The target is a restriction endonuclease type IV Mrr domain-containing protein.

Target sequence: MNETDSTRYGPGSPEAMAAAALAEHLGTALRPRRLTLADGTAVEVEAMDAEGTVVAQFVLNGGAVKSTLRNKVAADLFKLVWVRQALVPDARAVLCVSPTVATLLARRGWLAAAARDLRITVVVVQGPGHVEPLTESSGP

Starting binder sequence: MDEFEKAMKKAQKSLEKLKKGKISTDDFQPFLFSMLAKFRKSVKATKEIFKLMQEAMKADGDYDFDFN

All structures and binding effects described here are computational predictions, not experimental measurements.

## Variant 1

Changing the binder's Gln29 to Trp, Lys41 to Tyr and Ile49 to Trp leaves predicted binding about the same. Trp29 keeps glutamine's contacts with the target's Asn71 and Trp110 and adds Ala74, while Trp49 meets target Phe78 as isoleucine did. Position 41 remains peripheral. The larger rings seem to find little new surface, and the starting design remains the incumbent.

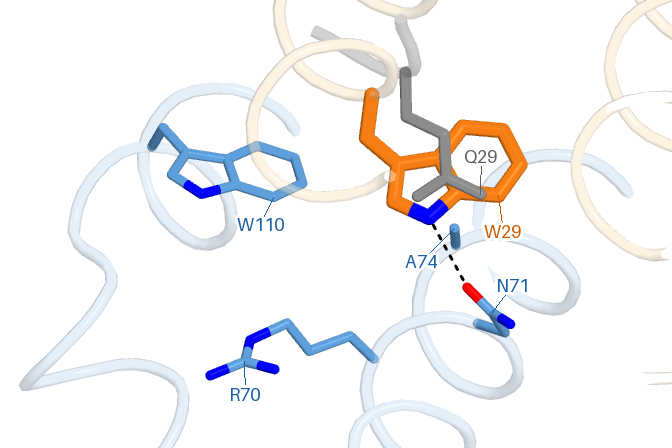
Binder Gln29 to Trp, with the old side chain gray, the new one orange, and target Arg70, Asn71, Ala74 and Trp110 blue. Dashes in these pictures mark polar contacts in a single prediction; the discussion ignores those that don't recur across predictions.

## Variant 2

With Gln29 to Leu, Lys47 to Gln and Phe50 to Met, the binder roughly ties the incumbent in silico. The changes respectively remove a hydrogen bond to target Asn71, a salt bridge to Asp39 and contact with Trp82. New packing of binder Met53 against target Phe78 may compensate. None is kept.

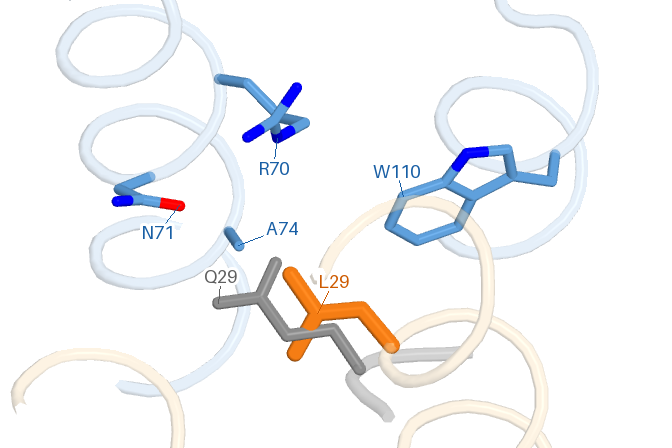
Binder Gln29 to Leu, beside target Arg70, Asn71 and Trp110.

## Variant 3

The binder changes Phe33 to Met and Phe67 to Ile are together predicted to be neutral and are not adopted. Met33 reaches less of the target's hydrophobic surface, losing Leu77, Trp110 and Leu118, and Ile67 retains only target Trp82. Although binder Met53 gains some packing, the contacts do not explain why these losses cost so little.

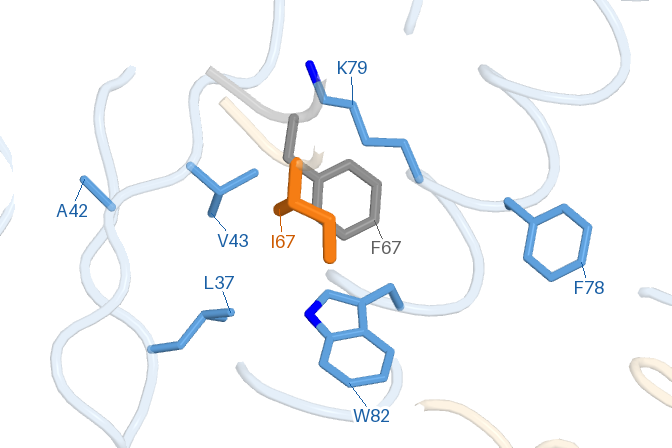
Binder Phe67 to Ile, near target Val43, Lys79 and Trp82.

## Variant 4

Changing binder Thr46 to Lys and Asn68 to His brings a large predicted loss, and the incumbent stands. The variant cannot be placed reliably on the target. Thr46 lay against the target's Phe78 and Trp82 and hydrogen-bonded to Gln85, whereas Asn68 hardly made contact. A long, charged side chain beside those rings is the likelier problem, though neither change is isolated.

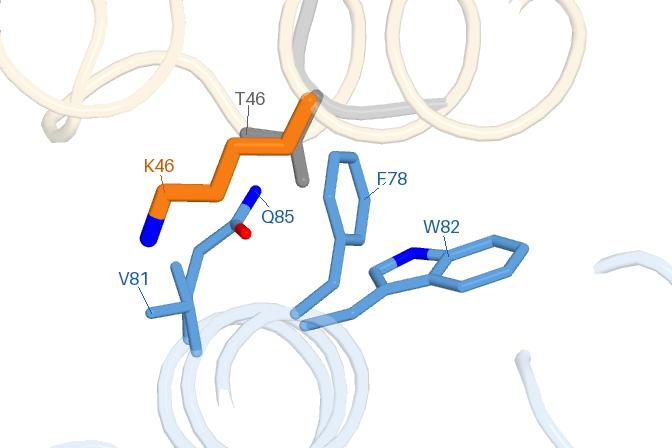
Binder Thr46 to Lys, overlaid on the earlier design's pose, with target Phe78, Val81, Trp82 and Gln85.

## Variant 5

The single binder change Phe50 to Lys outperforms the incumbent in silico and is carried forward. In helix 3, phenylalanine touched the target's Phe78 and Trp82. Lysine keeps the Phe78 contact, and binder Met53 joins it there. Lysine's hydrocarbon stem may cover the ring while its charge stays in water, but several other contacts disappear, so the reason for the gain is uncertain.

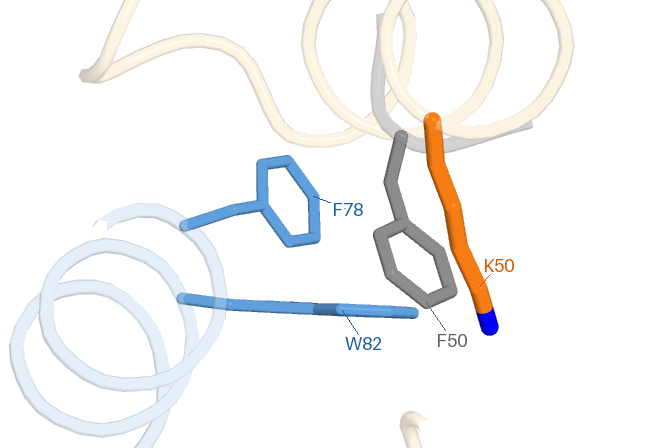
Binder Phe50 to Lys, beside target Phe78 and Trp82.

## Variant 6

Together, binder Phe33 to Tyr, Val43 to Ile and Thr46 to Asn are expected to reduce affinity sharply and are dropped. No dependable complex emerges. Phe33 sat among the target's Ala74, Leu77, Trp110, Ala114 and Leu118, where a hydroxyl could be costly to bury. The more polar Asn46 may also suit target Phe78 less well than threonine.

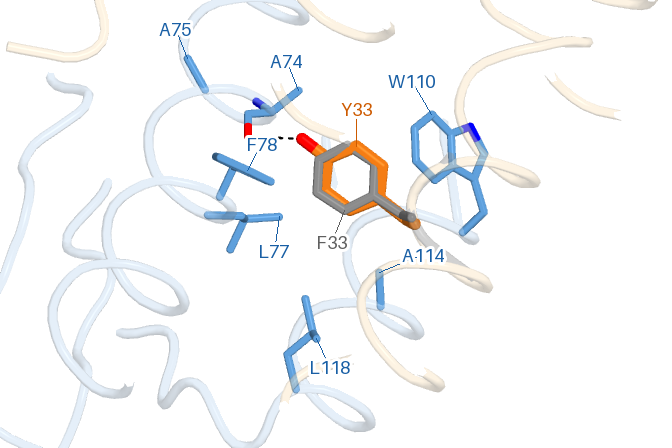
Binder Phe33 to Tyr, among target Ala74, Leu77, Trp110, Ala114 and Leu118.

## Variant 7

Phe65 to Ile, in the binder's C-terminal loop, yields a large predicted gain and gives a new incumbent. The side chain's contact moves from target Ala75 to Asn71. Elsewhere, binder Asp60 gains a salt bridge to target Arg70, and binder Arg40 and Ser42 gain backbone hydrogen bonds with target Gln85. The smaller residue may let the whole binder settle differently.

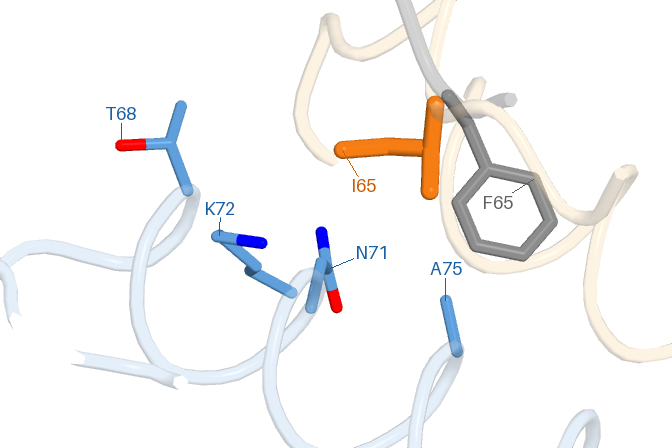
Binder Phe65 to Ile, near target Thr68, Asn71, Lys72 and Ala75.

## Variant 8

After the binder changes Pro30 to Met, Leu36 to Ser and Phe67 to Ala, predicted binding is much weaker. The binding arrangement becomes uncertain. Leu36 covered the target's Phe78, Val81 and Leu118, and Phe67 its Ala75 and Phe78. Shrinking both plausibly strips away hydrophobic contact, though Met30 may also contribute. The incumbent stays.

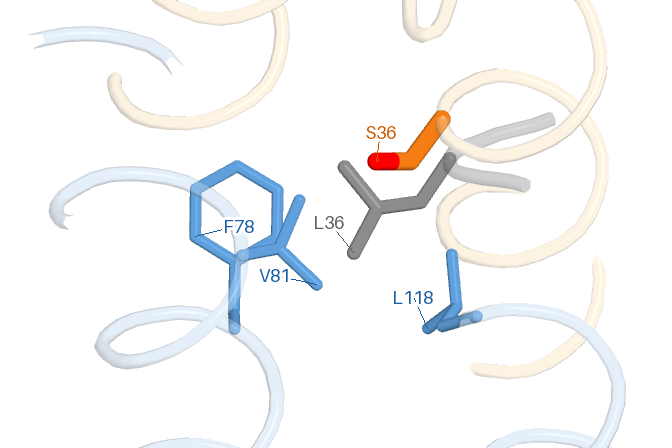
Binder Leu36 to Ser, with target Phe78, Val81 and Leu118.

## Variant 9

A binder carrying Lys47 to Glu and Lys50 to Asn underperforms greatly in silico and is set aside. Lys47 formed a salt bridge with target Asp39, whereas glutamate puts two negative charges together. Asn50 still touches target Phe78, so repulsion is the more evident explanation, although the two effects cannot be separated.

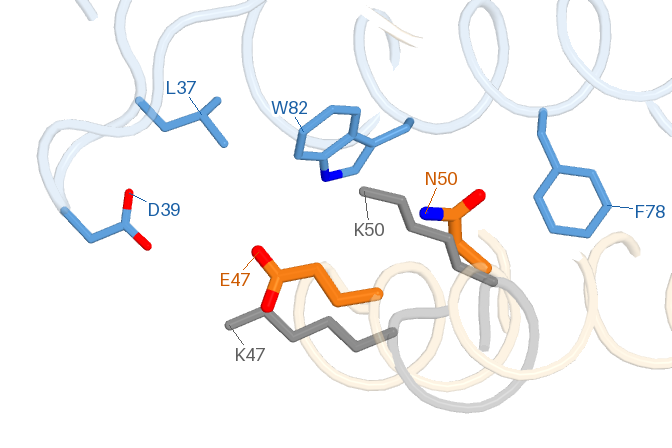
Binder Lys47 to Glu and Lys50 to Asn, near target Asp39, Phe78 and Trp82.

## Variant 10

Binder Pro30 to Gly, Val43 to Ala and Asn68 to Asp produce a large predicted loss and are discarded. Gly30 nearly loses contact with target Trp110, and glycine may loosen helix 2. Asp68 keeps its backbone pairing with the target's Glu44 but gives up the hydrogen bond to Ala42 and the contact with Trp82. Binder position 43 remains marginal.

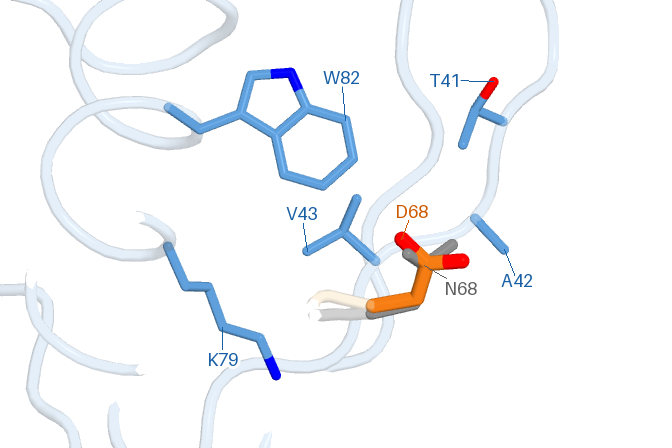
Binder Asn68 to Asp, near target Ala42, Lys79 and Trp82.

## Variant 11

On its own, binder Asp60 to Asn makes predicted binding far weaker, so aspartate stays. From helix 3, it formed a salt bridge with the target's Arg70, hydrogen-bonded to Asn71 and rested against Ser67. Asparagine only grazes the latter two. Because the side chains are similar in size, the result points to the importance of the charged carboxylate.

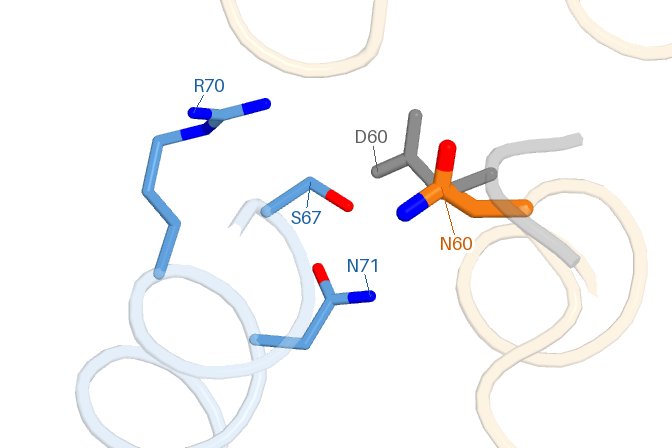
Binder Asp60 to Asn, beside target Ser67, Arg70 and Asn71.

## Variant 12

Combining binder Thr25 to Tyr, Lys50 to Leu and Asp60 to Asn causes a steep predicted loss, and no change is retained. The model finds no trustworthy placement. Thr25 and Asp60 both held target Arg70, but Asp60 to Asn is already damaging alone, so little can be inferred about its companions.

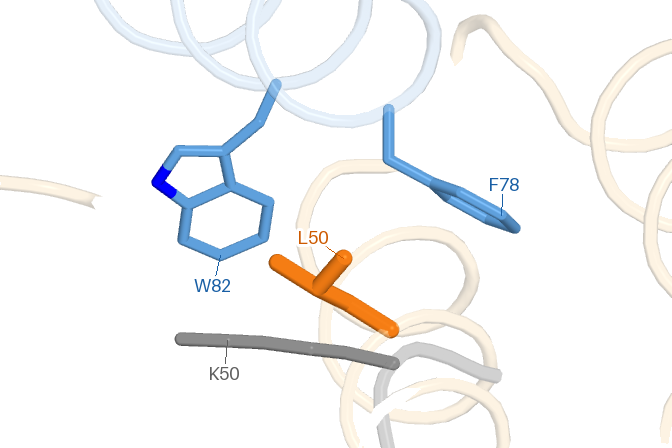
Binder Lys50 to Leu, with target Phe78 and Trp82.

## Variant 13

With Phe33 to Tyr, Asp62 to Tyr and Asp66 to Lys, the binder underperforms by a wide margin in silico. Tyr33 hydrogen-bonds to the backbone of the target's Ala74 but loses Leu77 and Leu118. Tyr62 forfeits aspartate's hydrogen bond to target Asn71. These losses may outweigh a new backbone hydrogen bond between Lys66 and target Lys79. The incumbent holds.

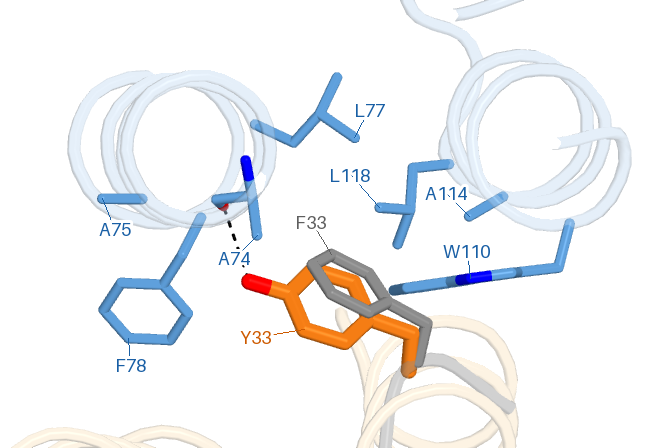
Binder Phe33 to Tyr, with target Ala74, Leu77, Trp110 and Leu118.

## Variant 14

Binder Ala37 to Val and Met57 to His are expected to enhance affinity, and both enter the incumbent. Val37, in helix 2, keeps contact with target Asp117 and reaches Leu118. His57, in helix 3, loses target Ala75 but adds a hydrogen bond to the backbone of Asn71. Either the wider hydrophobic coverage or the polar bond could be responsible.

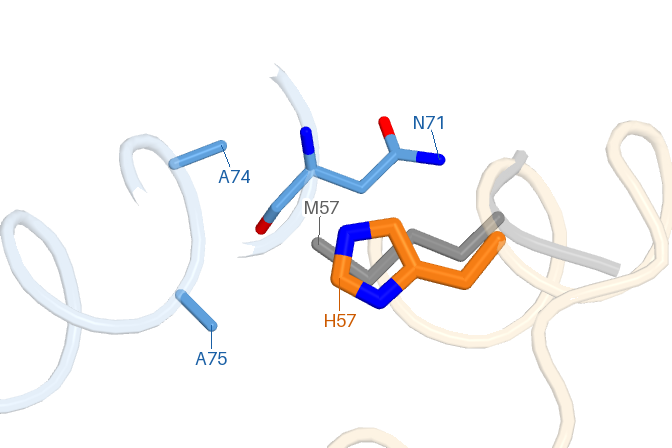
Binder Met57 to His, near target Asn71, Ala74 and Ala75.

## Variant 15

Changing binder Phe33 to Ile, Arg40 to Ile and Phe67 to Ile leads to a large predicted loss, leaving the incumbent in place. No well-defined complex is obtained. Short, branched Ile33 may fail to span the hydrophobic patch that the ring covered. Arg40's backbone hydrogen bond with target Gln85 and Phe67's packing could also be disturbed.

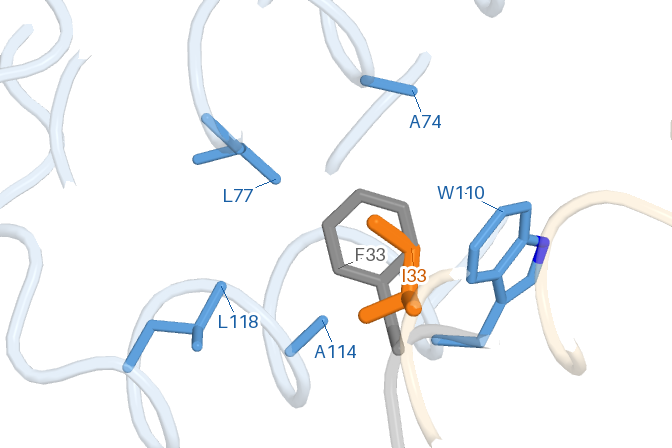
Binder Phe33 to Ile, among target Ala74, Leu77, Trp110, Ala114 and Leu118.

## Variant 16

With binder Pro30 to Lys, Thr46 to Ile and Phe67 to Leu, predicted binding is stronger, and all are carried forward. Ile46 trades a hydrogen bond with the target's Gln85 for broader packing across Phe78, Trp82 and Gln85, a plausible fit for this aromatic surface. Lys30 still meets target Trp110, which gains a hydrogen bond with binder Asp26. Leu67 keeps target Ala75 but loses Phe78. No single change can be credited.

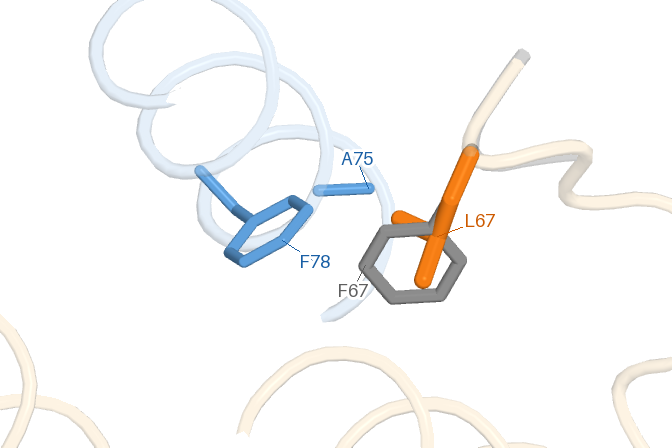
Binder Phe67 to Leu, beside target Ala75 and Phe78.

## Variant 17

Binder Ile49 to Val makes no appreciable predicted difference and is not kept. Valine sits against target Phe78, which isoleucine only brushed. Other binder residues already cover that ring, so further contact from helix 3 may add little.

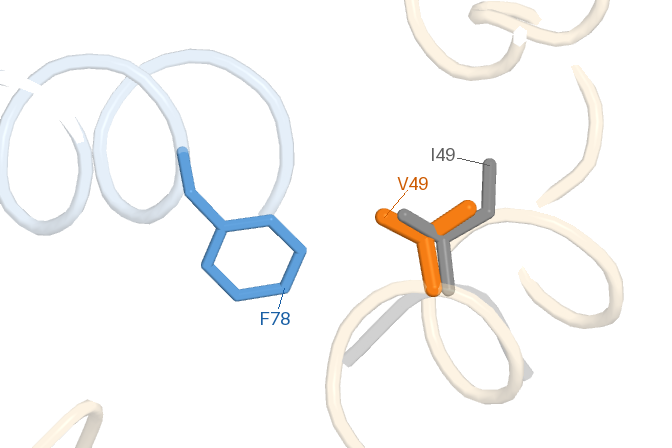
Binder Ile49 to Val, beside target Phe78.

## Variant 18

Gln29 to Leu, in the binder's helix 2, performs about as well as the incumbent in silico. Leucine gives up hydrogen bonds to the target's Arg70 and Asn71 but lies against Arg70 and Trp110. Nonpolar contact apparently offsets the lost bonds. Gln29 is retained.

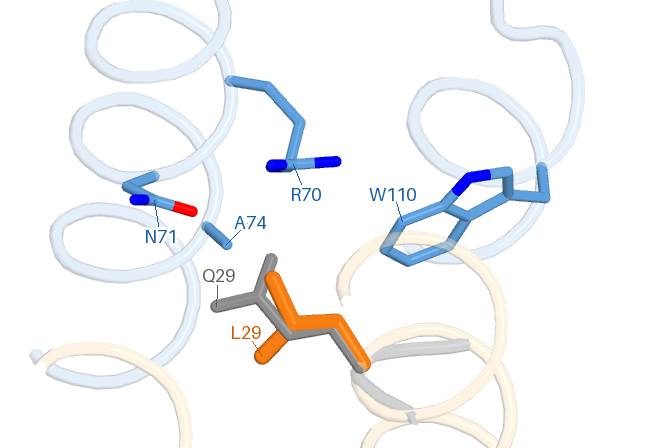
Binder Gln29 to Leu, with target Arg70, Asn71, Ala74 and Trp110.

## The resulting design

The best design is that of variant 16, with far stronger predicted binding than the start. It carries Pro30 to Lys, Ala37 to Val, Thr46 to Ile, Phe50 to Lys, Met57 to His, Phe65 to Ile and Phe67 to Leu.

Final binder sequence: MDEFEKAMKKAQKSLEKLKKGKISTDDFQKFLFSMLVKFRKSVKAIKEIKKLMQEAHKADGDYDIDLN

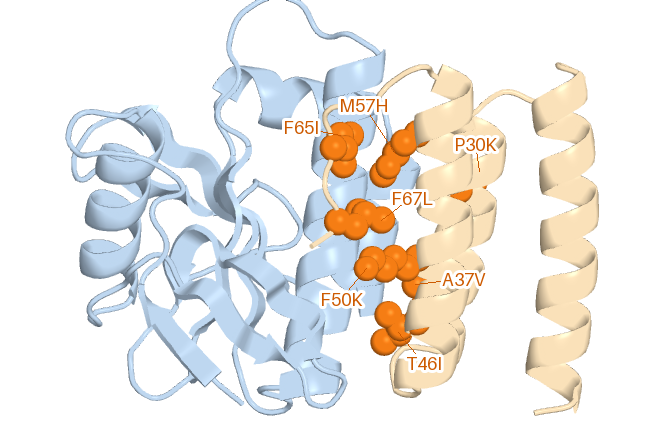
The final complex, with the target pale blue, the binder pale orange and side chains that differ from the start as orange spheres.

The predictions favor a binder with a hydrophobic center. Its Phe33, Leu36 and Val37 cover the target patch that includes Leu77, Val81, Trp110 and Leu118, while its Ile46 and Met53 surround target Phe78. Single changes show that a larger ring is not always preferred: lysine outperforms phenylalanine in silico at binder position 50, as does isoleucine at 65.

Around this center, the predictions favor complementary charges and hydrogen bonds. The clearest case is binder Asp60 opposite target Arg70. Combined changes offer weaker support for binder Lys47 near target Asp39, Asp62 near target Asn71, and Asn68 along the target's strand. Binder positions 29 and 49 tolerate several side chains.

The predictions argue against neutralizing binder Asp60. Other changes to avoid, though tested only in combination, are an acid at binder position 47, tyrosine or isoleucine at 33, a small polar residue at 36, and lysine or asparagine at 46.